Biochemist: The target is the STAS domain-containing protein from Ruegeria, and the binder is a nanobody. Both sequences are below, each numbered straight along the chain shown.

Target: MEINVIQHDGYAQLVVTGRIDSSTAPQFEGALIGQLDGATTSTLVDMTAVDFVSSAGLRVFLMGAKKVKGTAAQMILCAMNDNIRNVFKMSGFDRILSIADSLEDGVGQVSS
Starting nanobody: EVQLVESGGGLVQAGGSLRLSCVASGIITNENLMAWYRQPPGNERDWVATILAEFLFYADSVKGRFTVSRDNAKNTLYLQMNSLEPEDTATYYCWDNDRNIWGQGTLVTVSS

In silico complex, binder last:
């Protein structure tokens, strides 16, 4: 799993590549929570190249959502493939997380 | 192969309470994402509640009335349903995300 952070005017883009599973979730947690902690701008989690998300990975997204709750900053997930999108739907996560269909839509939501 | 078996359904008057159980034939840990769904007669299956580690979250229609919990020593997921309404009438299913398996369901009927 690789994680690259791209800083833009007004938001950060986390580009995640590969699998978010039990062995990689700690690395993902460090990167995501580190970016969200004390953040004054929104974070876009770019999932274009994510192949798999386990329950360990899903837990990290819940931690991220909790971190931004009640702040001006947002955490928006985008560009999930169909399999991952279905897991989020089945888990009820689409009811509690901000999800955009594409990278372009996600950028639109985090830009002021 | 792991199986899920729901029980505890039945007929109850409006305002009453029921506790549903979902027993897994395999090991359940806090790292397992599990959920309750319900299917009202003639309708699609609706998400009710999810449990993952310390995180519990609920559909708006049941929030404050239903509580999901888990006893890992007994490999059992619970749904405590209080202040039941006729609209809660449905077949209730438990779901294990990691194994992608469903139980056979338990019928709850709430009479006015």
């Amino acid at each position: 799993m690789e994680i690259n952070v791209i800083q833009h005017d007004g938001y950060a883009q986390l580009v995640v590549t590969g699998r978010i599973d039990s062995s990689t979730a700690p690395q993902f947690e460090g990167a995501l929570i580190g970016q969200l902690d004390g953040a004054t701008t929104s974070t876009l989690v770019d999932m274009t190249a994510v192949d798999f998300v386990s329950s360990a990975g899903l837990r990290v997204f819940l931690m991220g959502a909790k971190k931004v709750k009640g702040t001006a900053a947002q955490m928006i997930l985008c560009a999930m493939n169909d399999n991952i999108r279905n897991v989020f739907k089945m888990s009820g996560f689409d009811r509690i997380l901000s999800i955009a269909d594409s990278l372009e839509d996600g950028v639109g939501q985090v830009s002021s | 192969e792991v199986q899920l078996v729901e029980s505890g359904g039945g007929l109850v008057q409006a305002g009453g309470s029921l506790r549903l159980s979902c027993v897994a034939s395999g090991i359940i840990t806090n790292e397992n994402l599990m959920a309750w769904y319900r299917q009202p007669p003639g309708n699609e299956r609706d998400w009710v509640a999810t449990i993952l580690a310390e995180f519990l979250f609920y559909a708006d229609s049941v929030k404050g009335r239903f509580t999901v919990s888990r006893d890992n020593a007994k490999n059992t997921l619970y749904l405590q349903m209080n202040s039941l309404e006729p609209e809660d009438t449905a077949t209730y299913y438990c779901w294990d995300n990691d194994r992608n398996i469903w139980g056979q369901g338990t019928l709850v009927t709430v009479s006015s």

Structural biologist: All the structures and outcomes we discuss are computed, and none has been measured at the bench.

Biochemist: The first variant makes three swaps in the nanobody: F57A in CDR2, plus W95F and D98T in CDR3. How does it compare with the starting design?

Structural biologist: It scores about level by the model, so the baseline stays as it was. The binder's Phe57 lies against the target's Leu62, Gly92, Phe93 and Ile96, while Ala57 keeps only Phe93. Phe95 still rests on Met90, as Trp95 does. Asp98 hydrogen-bonds to Ser55, and Thr98 hardly reaches it. Elsewhere the binder's Trp47 and Thr50 pick up Ser91, which may offset what the smaller Ala57 gives up.

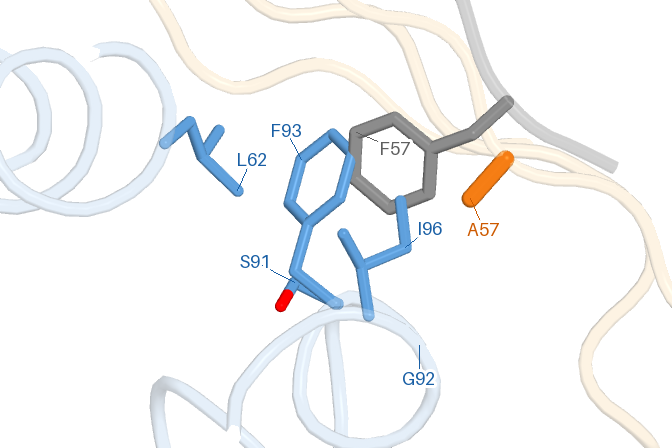
F57A in the binder, with the old side chain in gray, the new one in orange and the target's Leu62, Ser91, Gly92, Phe93 and Ile96 in blue. Here and below, any dashes link polar atoms that lie close in one sampled model; the text follows the consensus of the predictions, so the two can differ.

Biochemist: Next come three swaps in CDR2, all from the starting design: L52H, A53Y and F55Y. Two add aromatic rings or polarity where the binder is greasy. What happens?

Structural biologist: This variant is less likely to bind, by the model, and is not carried forward. Leu52 sits on the target's Leu58 and Arg59. His52 touches Ser55, Arg59 and Leu62, and its side chain hydrogen-bonds to the backbone of Ser55. Tyr53 gains a surface on Arg59, but Tyr55 keeps only Leu62 where Phe55 also covers Arg59 and Met63. Perhaps the added polarity suits this greasy patch poorly, though the three swaps can't be separated.

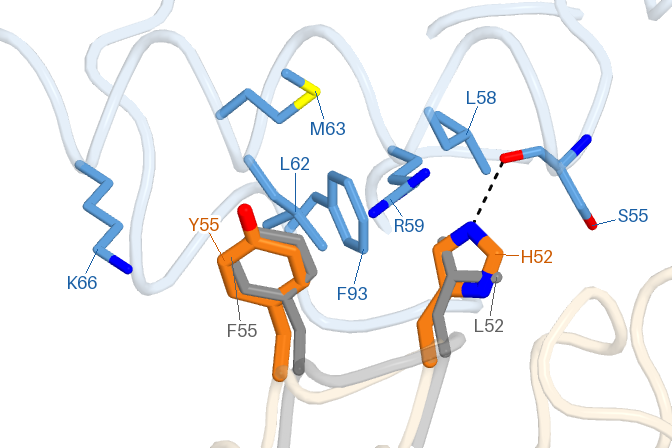
L52H and F55Y in the binder, shown with the target's Ser55, Leu58, Arg59, Leu62, Met63, Lys66 and Phe93.

Biochemist: The third variant touches two CDR2 phenylalanines and the CDR3 aspartate: F55L, F57M and D98Y. Where does it land?

Structural biologist: Far below the baseline, a large predicted loss. The model gives no dependable placement for the three new side chains, so there are no new contacts to compare. In the baseline, Phe55 and Phe57 cover the target's Leu62 and its neighbours, and Asp98 hydrogen-bonds to Ser55. Which of the swaps does the damage remains open.

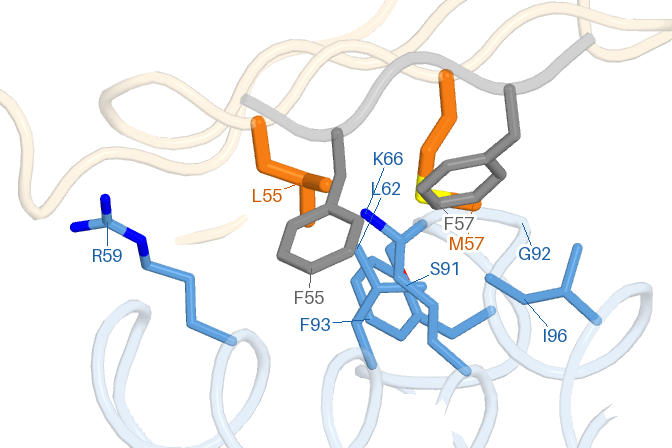
F55L and F57M in the binder, near the target's Arg59, Leu62, Lys66, Ser91, Gly92, Phe93 and Ile96.

Biochemist: Now a single swap in CDR3, N97Q, again on the starting design. It keeps the amide and lengthens the side chain. Does that matter?

Structural biologist: Yes, predicted affinity rises, and N97Q becomes part of the baseline. Asn97 makes a hydrogen bond to the target's Ser55. Gln97 hydrogen-bonds through its side chain to the backbone of Ser55 and also lies against Leu58 and Val87. The likely reason is size: the longer side chain reaches greasy surface that asparagine doesn't. Nearby, the binder's Asp98 settles against Ser55 and the backbone of Glu31 hydrogen-bonds to it.

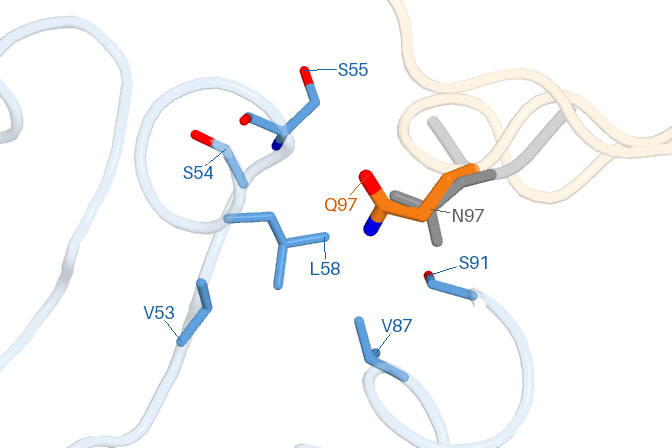
N97Q in the binder, with the target's Val53, Ser54, Ser55, Leu58, Val87 and Ser91.

Biochemist: With Gln97 in place, the next variant is L52D in CDR2. It puts a negative charge within reach of the target's Arg59. How does that play out?

Structural biologist: It scores far below the baseline, so Leu52 stays. Asp52 does form a salt bridge with Arg59, and the binder's Glu31 forms one too. But Leu52 rests on the target's Leu58, Arg59 and Leu62, and Asp52 touches only the arginine. I infer that a charged side chain is a poor replacement for a greasy one beside those two leucines, even with Arg59 close by.

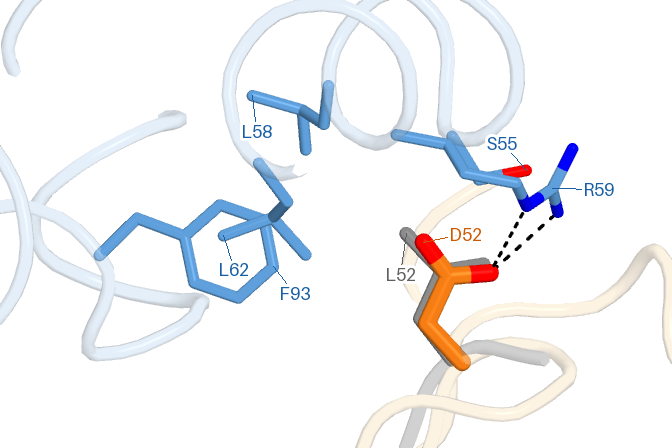
L52D in the binder, with the target's Ser55, Leu58, Arg59, Leu62 and Phe93.

Biochemist: Then three swaps at once: E31D in CDR1, A53D in CDR2 and Q97L in CDR3. Aspartate now comes at position 53 instead of 52. What does the model say?

Structural biologist: This one is expected to be a stronger binder, and all three swaps join the baseline. The clearest new contact is at position 53: Ala53 hardly meets the target's Arg59, whereas Asp53 lies against it and forms a salt bridge. Leu97 gives up Gln97's hydrogen bond and its contacts with Leu58 and Val87, and rests on Ser54 instead. Asp31 loses the backbone hydrogen bond to Ser55, while the backbone of the binder's Leu33 gains one. Opposite charges pairing at Arg59 may well help, but the trio can't be split to prove it.

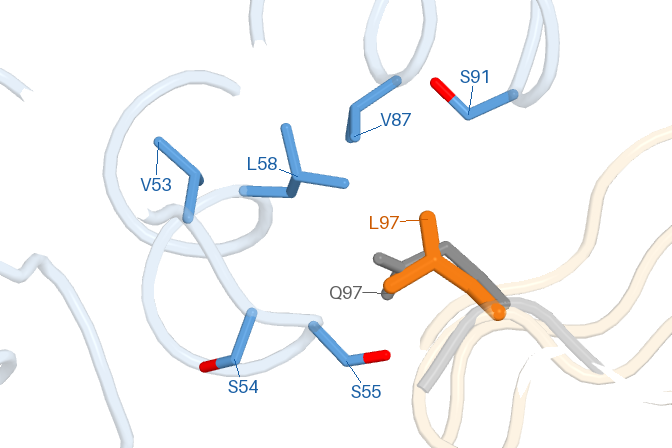
Q97L in the binder, with the target's Val53, Ser54, Ser55, Leu58, Val87 and Ser91.

Biochemist: On that new baseline, the variant L33N and F57A changes one greasy residue in CDR1 and one in CDR2. Better, worse or level?

Structural biologist: Worse: predicted affinity falls, and neither swap is kept. Leu33 covers the target's Ser91 and Phe93, with its backbone hydrogen-bonded to Ser55. Asn33 has a hydrogen bond to Ser55 but loses the other two contacts. Phe57 rests on Leu62, Phe93 and Ile96, and Ala57 again reaches only Phe93. Losing greasy surface at both places probably costs more than the polar contact returns.

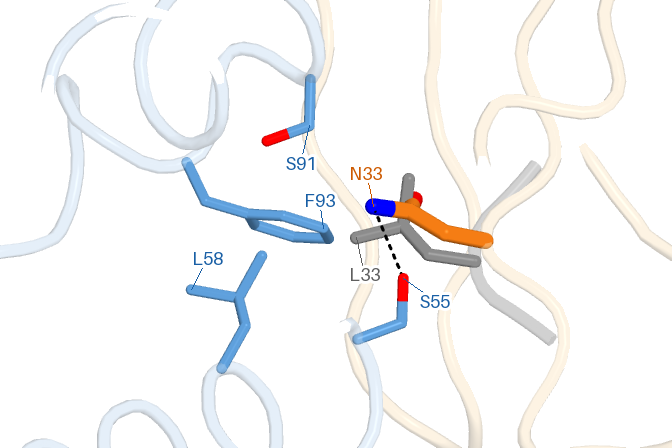
L33N in the binder, with the target's Ser55, Leu58, Ser91 and Phe93.

Biochemist: The next variant also touches position 57, this time as F57L, together with L56T beside it in CDR2. What is the outcome?

Structural biologist: A predicted gain, so the baseline now carries Thr56 and Leu57. Position 56 has no lasting contact with the target before or after. Phe57 touches Leu62, Phe93 and Ile96, while Leu57 touches Gly92 and Ile96. Meanwhile the binder's Phe55 adds Phe93 and Ile96 to its contacts. One reading is that the smaller leucine leaves room for Phe55 there, but the two swaps come as a pair and the credit can't be divided.

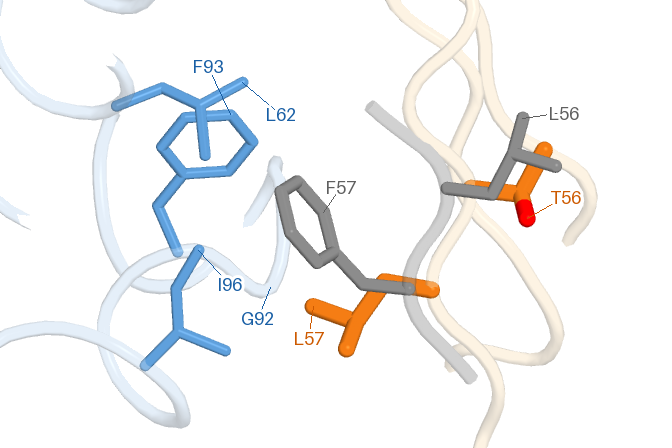
F57L and L56T in the binder, with the target's Leu62, Gly92, Phe93 and Ile96.

Biochemist: Three CDR2 swaps follow: D53G, L57P and Y58L. What becomes of the contacts?

Structural biologist: The variant is expected to be a weaker binder, and the baseline holds. Gly53 has no side chain to offer Arg59, so the salt bridge made by Asp53 disappears. Pro57 loses the target's Gly92 and Ile96, and Leu58 of the binder loses Tyr58's slight contact with Arg95. The missing charge at 53 is a plausible part of the loss, though not one this variant can isolate.

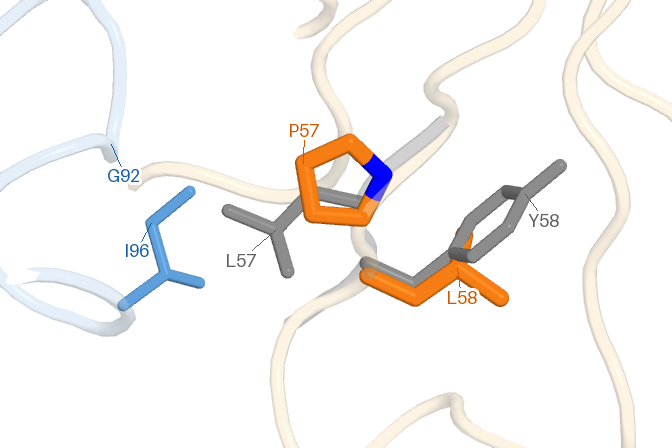
L57P and Y58L in the binder, with the target's Gly92 and Ile96.

Biochemist: Next is L33S in CDR1 with D53T and F55N in CDR2. All three new side chains are polar and uncharged. How does the model rank it?

Structural biologist: Far below the baseline. The backbone hydrogen bond from position 33 to the target's Ser55 survives, but Ser33 loses Ser91 and Phe93. Thr53 still touches Arg59 without a salt bridge. Asn55 keeps Leu62 and hydrogen-bonds to Lys66, but gives up Phe93 and Ile96. The likely theme is lost greasy contact and lost charge together, with no way to weigh one against the other.

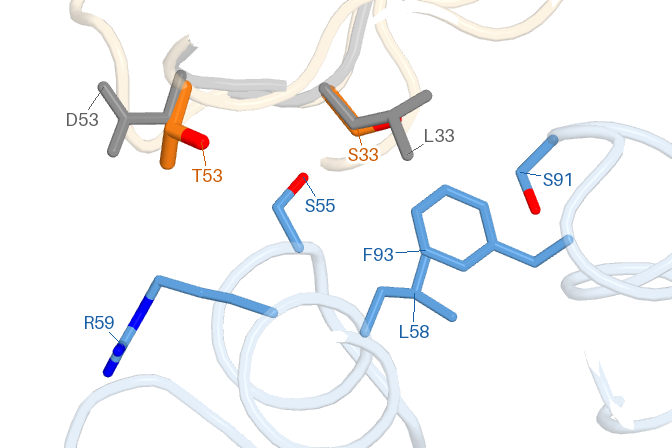
L33S and D53T in the binder, with the target's Ser55, Leu58, Arg59, Ser91 and Phe93.

Biochemist: And D53G again, now paired with D98T in CDR3?

Structural biologist: Again a large predicted loss. Gly53 scarcely meets Arg59. Asp98 hydrogen-bonds to the target's Ser55, both to its backbone and to the residue itself, whereas Thr98 has little more than a brush with it. Both swaps remove a negative charge and its polar contacts, which probably matters, but their shares are unknown.

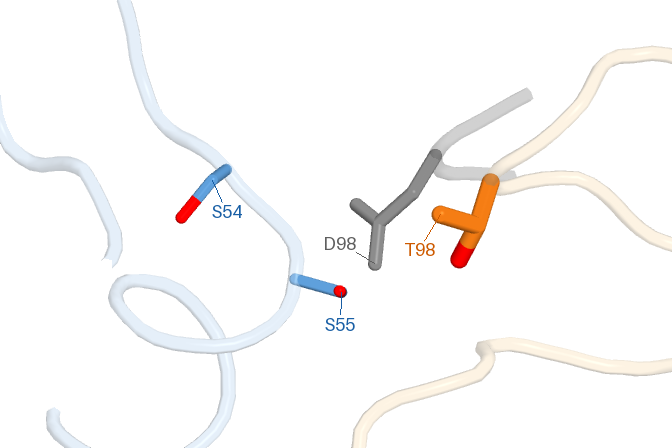
D98T in the binder, with the target's Ser54 and Ser55.

Biochemist: Here is position 53 on its own: D53S, a small side chain that can still hydrogen-bond. Is that enough?

Structural biologist: Not according to the model, which scores it below the baseline. Ser53 makes a hydrogen bond to Arg59 in place of Asp53's salt bridge. The binder's Phe55 also moves off the target's Phe93 and Ile96 and onto Met63. Because this is a single swap, the loss belongs to position 53, and the missing negative charge is the simplest explanation.

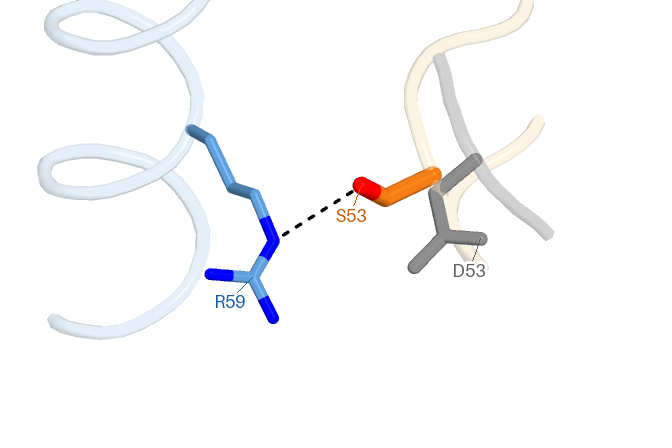
D53S in the binder, with the target's Arg59.

Biochemist: The following variant pairs N30R in CDR1 with L52Y in CDR2. Does the bulkier aromatic ring work at 52?

Structural biologist: The pair does not; it falls far below the baseline. Position 30 has no lasting contact with the target either way. Tyr52 hydrogen-bonds through its side chain to the backbone of Ser55 and touches Ser55 and Arg59, but it loses the target's Leu58. The backbone hydrogen bond from Leu33 to Ser55 goes as well, though Asp31 makes one. Swapping greasy contact for polar contact may be part of it, yet the contacts don't fully explain so large a drop.

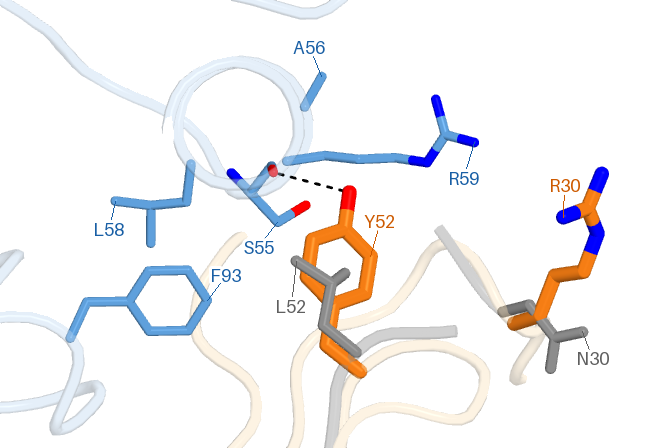
L52Y and N30R in the binder, with the target's Ser55, Ala56, Leu58, Arg59 and Phe93.

Biochemist: L97I alone, in CDR3, looks like the gentlest change possible: same atoms, different branching. What does it do?

Structural biologist: It brings a large predicted loss, despite the near-identical size and greasiness. Leu97 rests on the target's Ser54, and Ile97 shifts to Ser91. Around it, the binder's Leu33 loses its backbone hydrogen bond to Ser55 and its contact with Ser91, and Phe55 loses Phe93. Side-chain shape may be what counts here, but the contacts show only the rearrangement, not its cause.

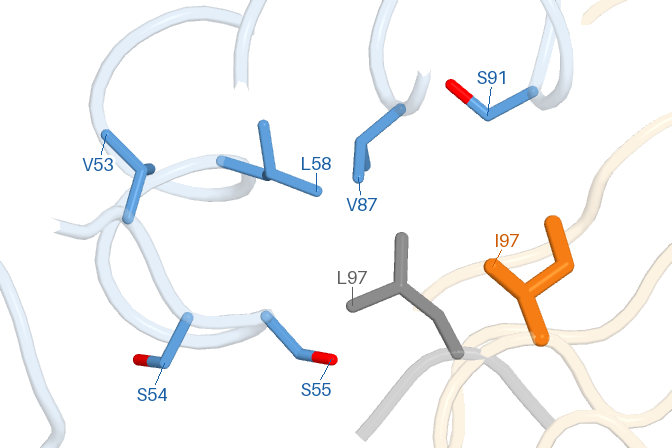
L97I in the binder, with the target's Val53, Ser54, Ser55, Leu58, Val87 and Ser91.

Biochemist: Position 97 also appears as L97F, alongside F55S and Y58W in CDR2. How does that variant fare?

Structural biologist: It is much less likely to bind, by the model. Phe97 actually touches more of the target: Ser54, Ser55, Leu58 and Val87. Ser55 of the binder, however, keeps none of the contacts Phe55 has with Leu62, Phe93 and Ile96, and offers a hydrogen bond to Lys66 instead. Trp58 finds no lasting partner. The lost greasy surface at 55 is a reasonable suspect, but only a suspect.

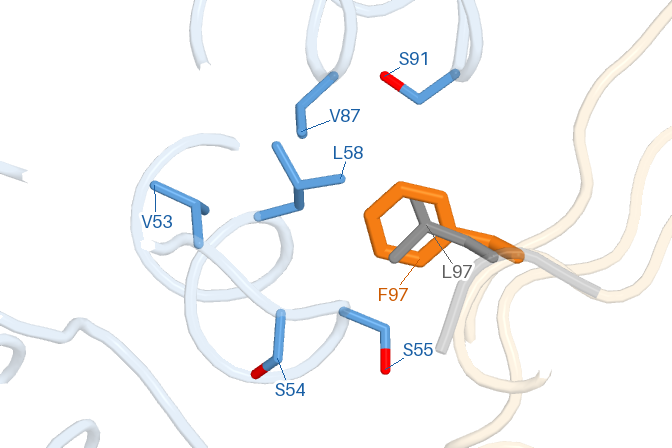
L97F in the binder, with the target's Val53, Ser54, Ser55, Leu58, Val87 and Ser91.

Biochemist: Another CDR2 trio: D53Q, F55V and Y58S. Glutamine is polar but neutral, and valine is greasy but small.

Structural biologist: Predicted affinity falls, so the baseline is unchanged. Gln53 still lies on Arg59 but has no salt bridge. Val55 holds on to the target's Leu62 and loses Phe93 and Ile96, while Ser58 gives up the faint contact with Arg95. Valine's smaller size probably explains its shorter reach, though the loss belongs to the trio.

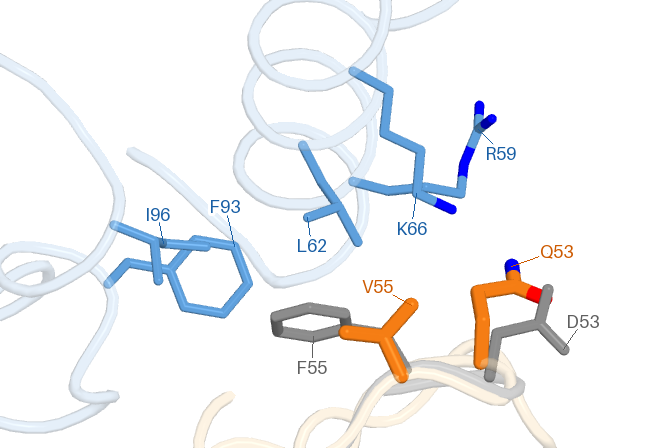
F55V and D53Q in the binder, with the target's Arg59, Leu62, Lys66, Phe93 and Ile96.

Biochemist: In CDR1, D31E and N32I come together. Does the longer acid do as well as the shorter one?

Structural biologist: The pair scores level with the baseline, so nothing is carried forward. In the current baseline Asp31 forms a salt bridge with the target's Arg59; Glu31 loses it and only grazes Ser55. Position 32 stays at the edge of Ser55 with either residue. Why losing that salt bridge costs nothing overall isn't clear from the contacts.

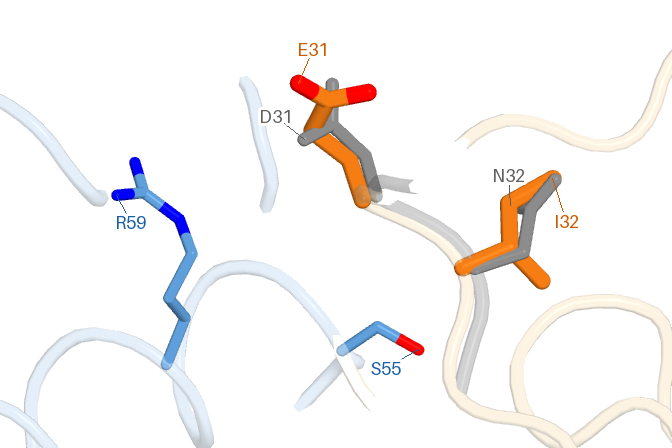
D31E and N32I in the binder, with the target's Ser55 and Arg59.

Biochemist: And D53Y, a single swap that offers Arg59 an aromatic ring instead of a charge?

Structural biologist: It is expected to be a weaker binder. Tyr53 still lies against Arg59, and the binder's Glu54 takes up a salt bridge with that arginine. Even so, Phe55 loses the target's Phe93 and Ile96, and Leu57 loses Gly92. Contact with Arg59 alone seems not to be enough; the negative charge at 53 looks important.

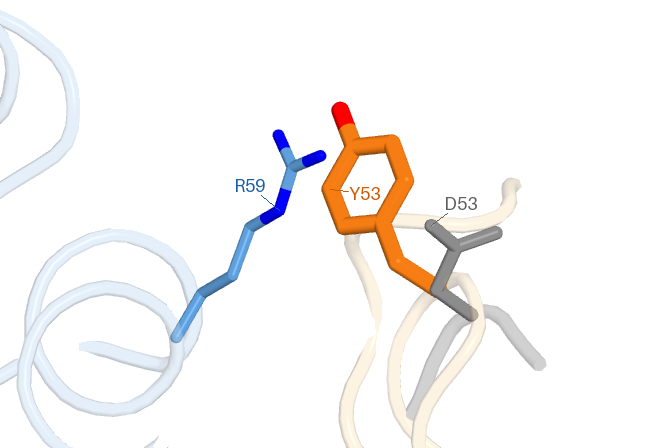
D53Y in the binder, with the target's Arg59.

Biochemist: So which design ends up on top, and how does it differ from the start?

Structural biologist: The best is the baseline that has stood since F57L and L56T came in. It carries E31D, A53D, L56T, F57L and N97L, the last reached by way of glutamine, and it scores far above the starting design by the model.

Final nanobody: EVQLVESGGGLVQAGGSLRLSCVASGIITNDNLMAWYRQPPGNERDWVATILDEFTLYADSVKGRFTVSRDNAKNTLYLQMNSLEPEDTATYYCWDLDRNIWGQGTLVTVSS

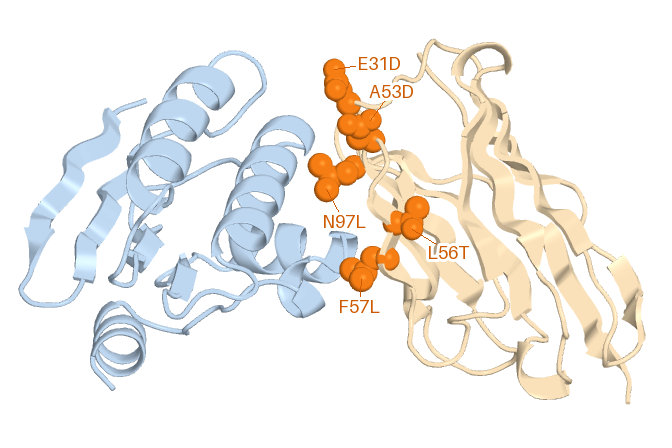
The whole final complex, with the target in pale blue, the binder in pale orange and the side chains that differ from the start as orange spheres.

Biochemist: What, then, does this target want from a binder?

Structural biologist: The predictions favor a greasy centre with acidic side chains around it. At the centre, keep leucine at 52, against the target's Leu58 and Arg59: aspartate alone brings a large predicted loss, and histidine and tyrosine appear only in losing combinations. Keep phenylalanine at 55, over Leu62, Phe93 and Ile96. Every replacement there sits in a losing variant, though always with other swaps. Leucine at 33 has similar support, since asparagine and serine both lose in company.

Biochemist: And the charges?

Structural biologist: Aspartate at 53, facing Arg59, has the firmest support. Serine and tyrosine each lose on their own, and glycine, threonine and glutamine lose in combinations. Aspartate at 98, beside Ser55, is favored less surely: threonine is in one level variant and one that loses badly, and tyrosine is in another bad loss. At 31 either acid seems tolerable.

Biochemist: That leaves 57 and 97.

Structural biologist: At 57, a mid-sized greasy leucine is favored, but it arrives with L56T. Alanine gives mixed results, and methionine and proline appear only in losses. At 97, glutamine beats asparagine on its own, and leucine then comes in with two other swaps. Avoid isoleucine there, and be wary of phenylalanine, which is tested only in a losing trio. The binder's Tyr37, Trp47, Thr50 and Trp102 also touch the target around Met90 to Arg95, but no variant changes them, so their importance remains untested.